A helical minibinder against a bacterial protein-tyrosine-phosphatase

A phenylalanine in the target's N-terminal loop was the landmark of this site, touched by both helices of the starting binder. The target was a protein-tyrosine-phosphatase from Pseudomonadota, and the binder was 64 residues long. All structures and outcomes here were computed predictions, and binding was never measured.

Target sequence: MFNRILLVCVGNICRSPTAEHLLRESLPGSGIAIASAGISALVGHPIESTALAILGDHGHRPPPHRARQLNRELIHEANLVLVMEHGQIQDVIRLSPEARGKTFLLGKWLHNLEIPDPYRKGPEAFEHSYRLIERAVSSWAGRLRPRRQQVPGQPGQSA

Starting binder sequence: MSPEEEEIARLSADSFREHMERILERLKENPGDDEARARLRRELRRLARAYRRFMDELRRRRAQ

Binder helix 1 ran from the target's R143, past F2 and F104, to R100. Helix 2 lay against the target's P97, E98, M1 and F2. Every variant carried mutations in the binder and was compared with its parent, the best design up to that point.

1. The first variant combined E to A at position 7, L to K at 11, L to D at 47 and F to M at 54. E7 had touched target W109 and formed a salt bridge with R143, while L11 lay against target F104, K108 and W109. L47 had met target E98, and F54 target M1 and F2. The calculation strongly disfavored the set and gave no reliable pose. Losing a salt bridge and placing lysine near target K108 were plausible costs.

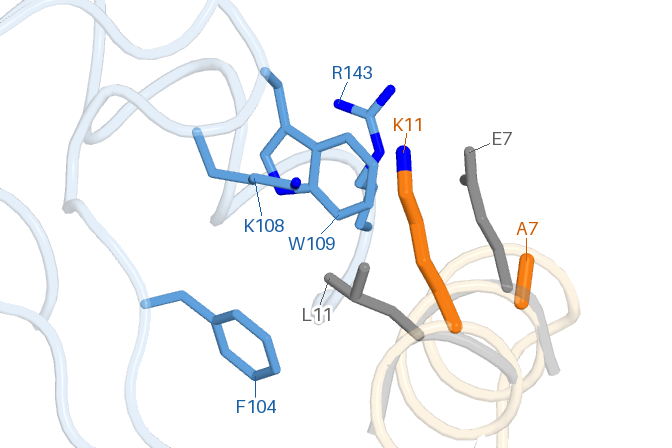
L to K at position 11 and E to A at 7, overlaid on the parent's pose, with old side chains gray, new ones orange, and target F104, K108, W109 and R143 blue. Throughout, dashed lines are the polar contacts of just the one model drawn; the description keeps to bonds found in a majority of the models.

2. F to V at position 54 came with R to I at 61. Both old residues had touched target M1, and F54 also reached target F2. This pair was strongly disfavored, and the binder could not be placed with confidence. Valine may have been too short to replace the ring.

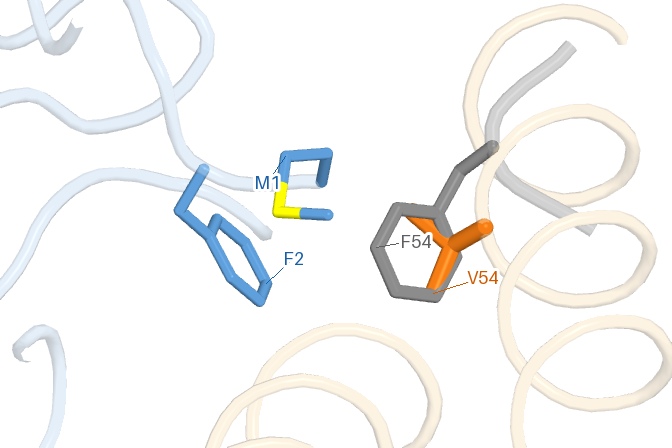
F to V at position 54, beside target M1 and F2.

3. A to W at position 9 and F to Y at 54 enlarged two residues that had rested on target F2. The calculation strongly disfavored them, leaving the pose uncertain. Perhaps the space around that ring could not take the added bulk.

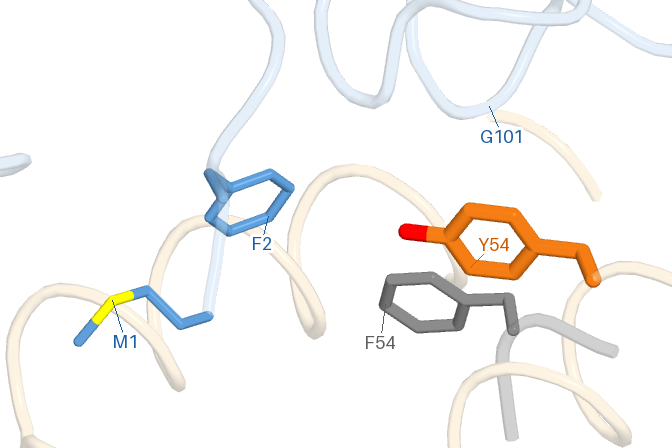
F to Y at position 54, with target M1, F2 and G101.

4. Helix 1 received P to W at position 3, E to L at 5, E to Q at 7 and F to N at 16. On the target, P3 had touched R147, E5 the M1 backbone and F2, E7 both W109 and R143, and F16 the loop residue G101. The variant was strongly disfavored, with no dependable pose. Leucine could not keep the hydrogen bond from E5, nor glutamine the salt bridge from E7, and either loss may have contributed.

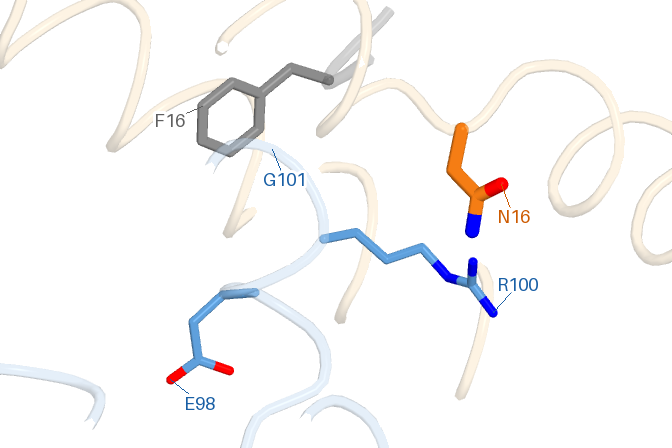
F to N at position 16, overlaid on the parent's pose near target E98, R100 and G101.

5. S to T at position 12 was paired with H to M at 19. S12 had hydrogen-bonded to the backbone of target G101, and H19 to target R100. The calculation disfavored the pair. T12 only grazed target F2, G101 and F104, while M19 lay against target R100 without bonding to it. The missing hydrogen bonds were a likely cause.

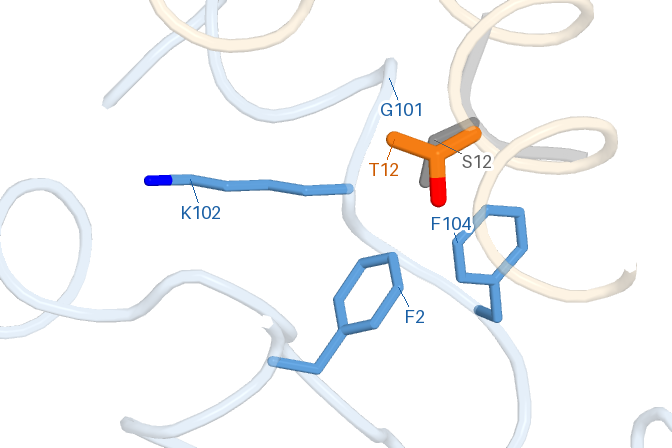
S to T at position 12, among target F2, G101, K102 and F104.

6. Next came F to Y at position 16 and R to L at 46. F16 had covered target G101, while R46 touched target E98 and sat close to the positive charge of target R72. This variant was favored and became the parent. Y16 kept the glycine contact, and L46 merely brushed E98. Relief of charge repulsion was a reasonable explanation, although the tyrosine's share could not be separated.

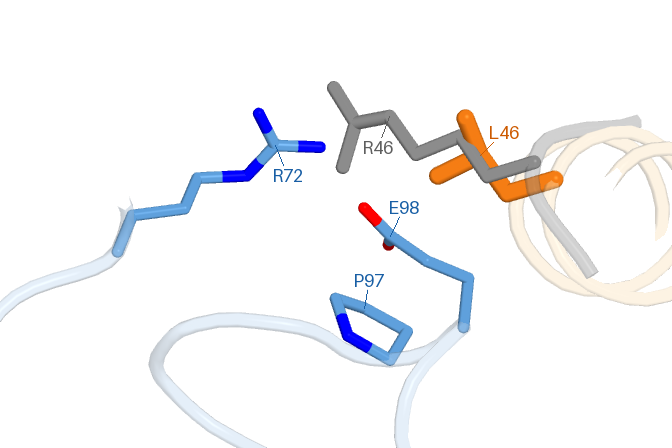
R to L at position 46, near target R72, P97 and E98.

7. This variant carried I to R at position 8, E to F at 43, A to L at 50 and E to D at 57. I8 had nestled among target F2, W140, R143 and L144. E43 had touched target P97 and formed a salt bridge with R100, A50 had met target E98, and E57 target M1. Strongly disfavored by the calculation, the variant had no trustworthy pose. Putting a charge into the largely nonpolar surroundings of position 8 was probably costly.

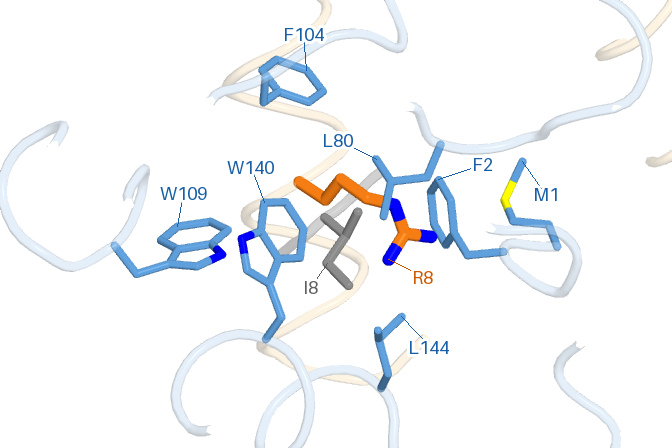
I to R at position 8, overlaid on the parent's pose among target F2, F104, W109, W140 and L144.

8. L to F at position 11 and S to T at 12 joined L to R at 47 and A to H at 50. L11 had contacted target F104, K108 and W109, S12 had bonded to target G101, and L47 and A50 had touched target E98. The calculation strongly disfavored the combination and could not place it reliably. Every new side chain was larger, which suggested crowding.

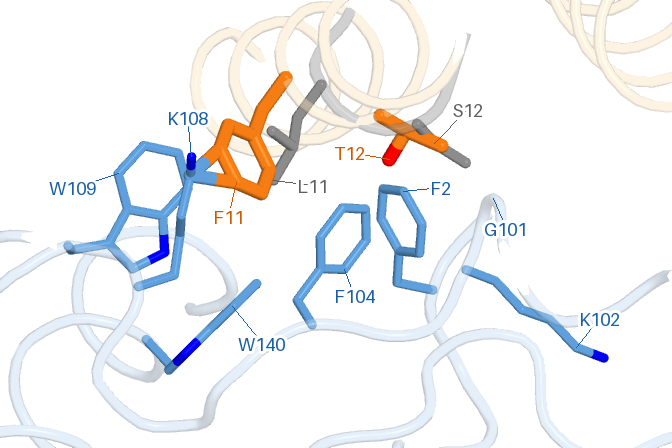
L to F at position 11 and S to T at 12, with target G101, F104, K108 and W109.

9. L to K at position 47 replaced a neighbor of target E98, and F to Y at 54 a neighbor of target M1 and F2. The result was strongly disfavored, and its pose was unresolved. Offering E98 an opposite charge was apparently not enough. Tyrosine at 54 had also appeared in variant 3, casting suspicion on its hydroxyl without isolating it.

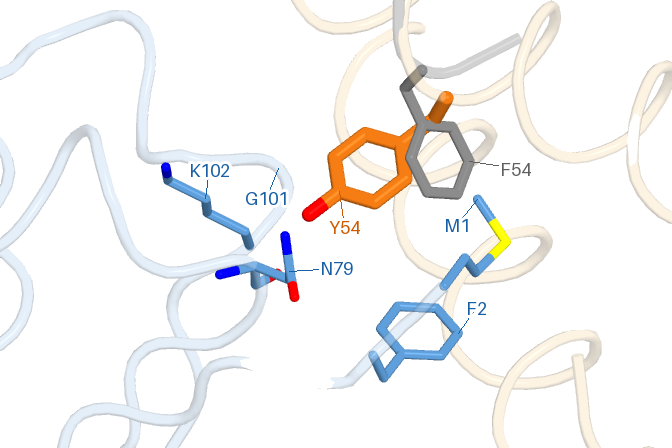
F to Y at position 54, overlaid on the parent's pose beside target M1, F2, N79 and K102.

10. I to V at position 8 and E to D at 43 each removed one carbon. I8 had touched target F2, W140, R143 and L144, and E43 had met target P97 and paired with R100. The calculation favored this variant, and both mutations were carried forward. V8 kept all its partners except L144, while D43 stayed on P97 without the salt bridge. These losses did not explain the improvement.

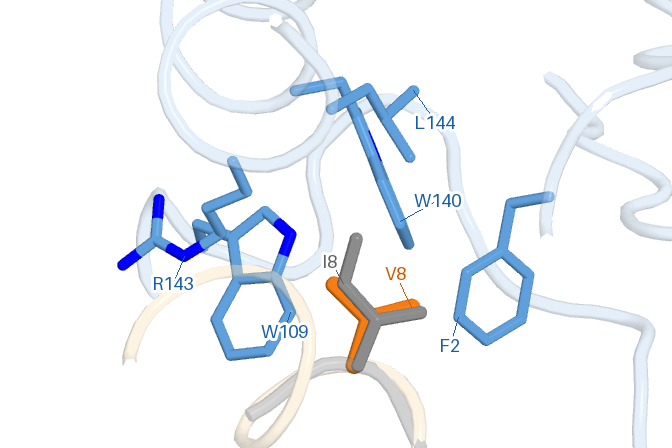
I to V at position 8, among target F2, W140, R143 and L144.

11. A to V at position 9 accompanied Y to A at 16. A9 had sat against target F2, and Y16 over target G101. The pair was strongly disfavored, and no convincing complex emerged. Glycine leaves its backbone open to a flat ring, a contact alanine probably could not replace, and valine may have crowded F2.

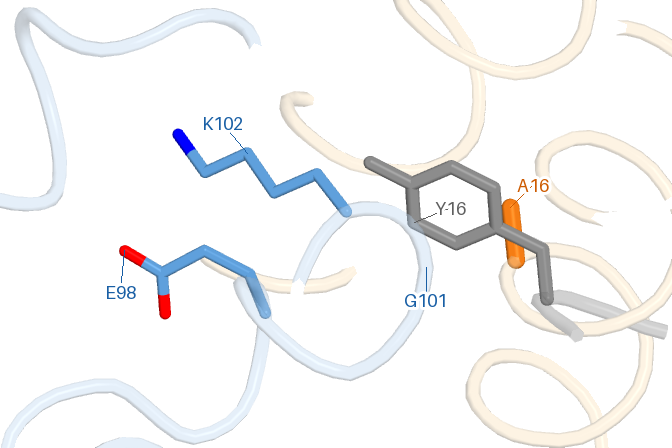
Y to A at position 16, near target E98, G101 and K102.

12. The mutations were E to Q at position 5, H to W at 19, R to K at 41 and L to T at 47. E5 had bonded to the target's M1 backbone and touched F2, H19 had bonded to target R100, and L47 had met target E98. R41 had no lasting target contact. Favored by the calculation, this became the parent. Q5 now hydrogen-bonded to the backbone of target L144 and R145. W19 lay against target I93 and R100 and bonded to the P97 backbone. T47 stayed on E98, and K41 remained unengaged. The indole's broader surface and the new backbone bonds may have shared the credit.

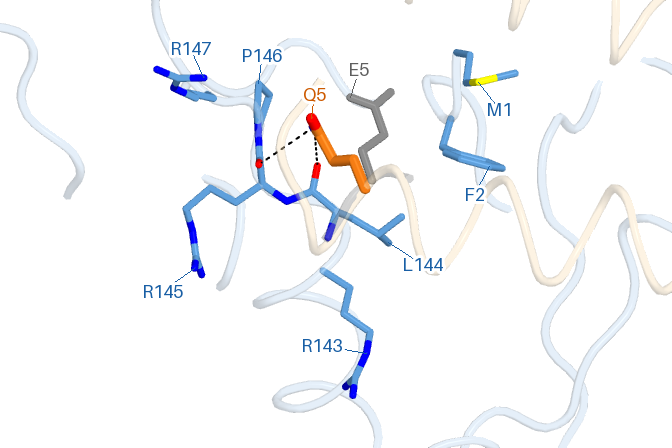
E to Q at position 5, with target M1, F2, L144 and R145.

13. E to D at position 4, S to L at 12, D to N at 43 and F to A at 54 came together. The old residues had met, respectively, target R143, the G101 backbone, P97, and M1 with F2. The calculation strongly disfavored the variant. D4 scarcely reached R143, N43 stayed on P97, and A54 made no steady contact. L12 touched target F2, K102 and F104 but lacked the hydrogen bond. Binder S15 switched its backbone partner from target R100 to G101, suggesting that the helix had slipped.

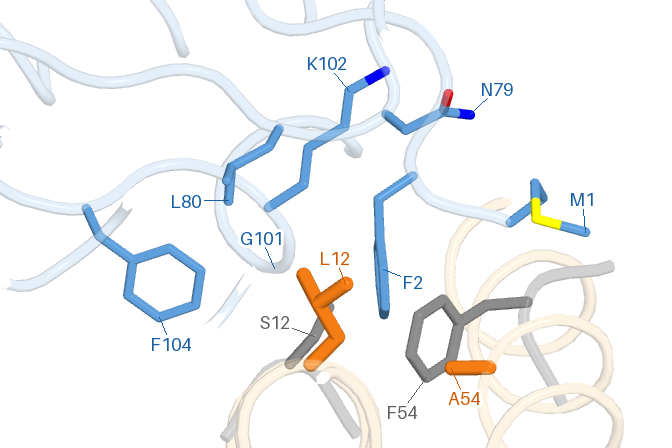
S to L at position 12 and F to A at 54, with target M1, F2, G101, K102 and F104.

14. L to F at position 46 altered a contact with target E98, and F to H at 54 one with target M1 and F2. The variant was disfavored. Both new residues kept those partners, and binder A9 additionally reached target M1, so the contacts gave no clear reason. Histidine's polarity may have suited the nonpolar pair less well.

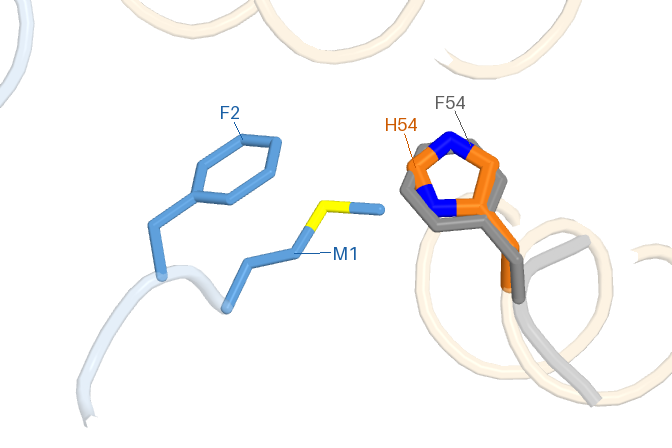
F to H at position 54, beside target M1 and F2.

15. M to F at position 1 was combined with W to Y at 19, L to K at 46 and A to R at 50. Binder M1 had touched target M1, W19 had engaged target I93, P97 and R100, and L46 and A50 had met target E98. The calculation strongly disfavored this set. F1, K46 and R50 kept those partners, and R50 added a hydrogen bond to target H76. However, Y19 retained only R100, Q5 lost its bond to target L144, and T47 left E98. These losses plausibly outweighed the gain.

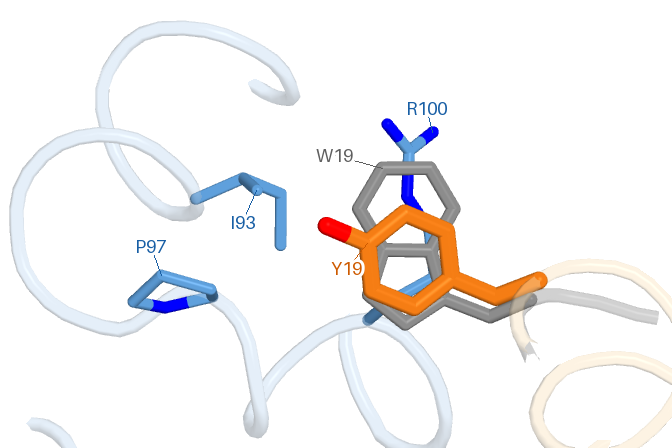
W to Y at position 19, with target I93, P97 and R100.

16. S to D at position 15 went with D to G at 43. S15 had hydrogen-bonded to both backbone and side chain of target R100 and touched G101 and F104, while D43 had rested on target P97. Strongly disfavored, the variant lacked a credible pose. Charged aspartate cannot donate a hydrogen bond as serine does, and glycine tends to weaken helices, so either could have been responsible.

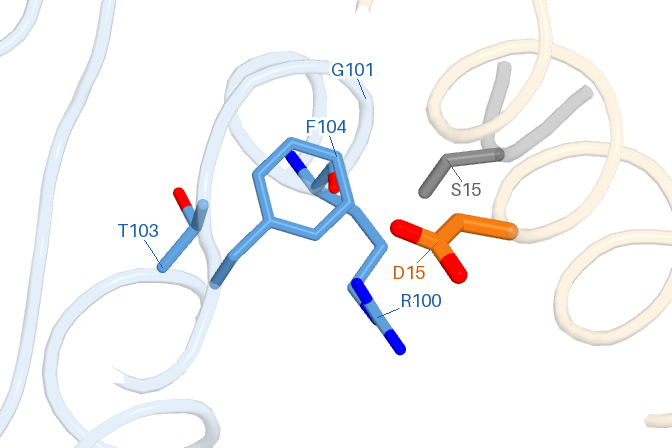
S to D at position 15, overlaid on the parent's pose beside target R100, G101 and F104.

17. A to S at position 9 and F to V at 54 changed two neighbors of target F2, the latter also touching target M1. The calculation strongly disfavored them. S9 still met F2, but V54 had no steady partner. Binder M1 and L58 left target M1, T47 left target E98, and D43 approached that glutamate's like charge. Removing the ring may have unseated helix 2.

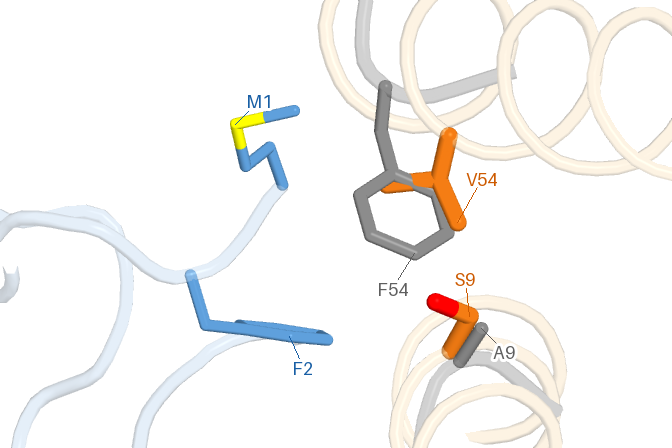
A to S at position 9 and F to V at 54, beside target M1 and F2.

The best design overall was variant 12, which the calculation strongly favored over the start and modelled with a confident interface. It carried Y16 and L46 from variant 6, V8 and D43 from variant 10, and its own Q5, W19, K41 and T47.

Final binder sequence: MSPEQEEVARLSADSYREWMERILERLKENPGDDEARARLKRDLRLTARAYRRFMDELRRRRAQ

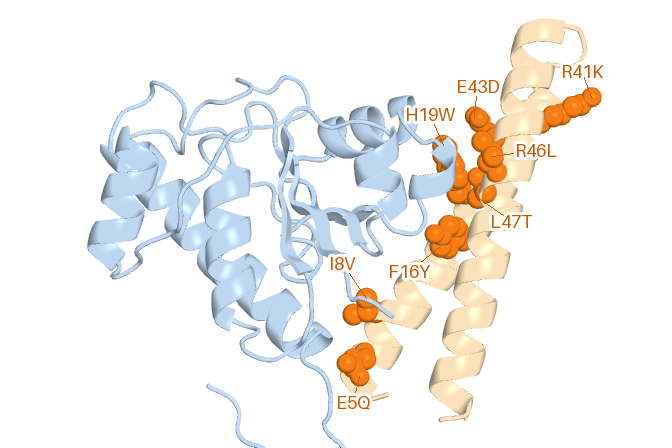
The final complex, with the target pale blue, the binder pale orange and the side chains that differ from the start as orange spheres.

Because no mutation was tried alone, the preferences at individual positions remained inferences. On binder helix 1, the predictions favored aliphatic side chains at 8 and 11 against the target's aromatic F2, F104, W109 and W140. They kept alanine at 9, glutamate at 7 for the salt bridge with target R143, and serines at 12 and 15 to bond to the backbone of target G101 and R100. Favored designs also brought glutamine at 5 for backbone hydrogen bonds, tyrosine at 16 over target G101, and tryptophan at 19 spanning target I93, P97 and R100.

On helix 2, the predictions favored phenylalanine at 54 against target M1 and F2, since every variant that replaced it was disfavored. Facing target E98, they preferred modest, uncharged side chains at 46, 47 and 50. The changes to avoid, for predicted binding, were charges at those positions or at 8 and 11, extra bulk at 9, 12 and 15, and loss of the aromatic rings at 16 and 54.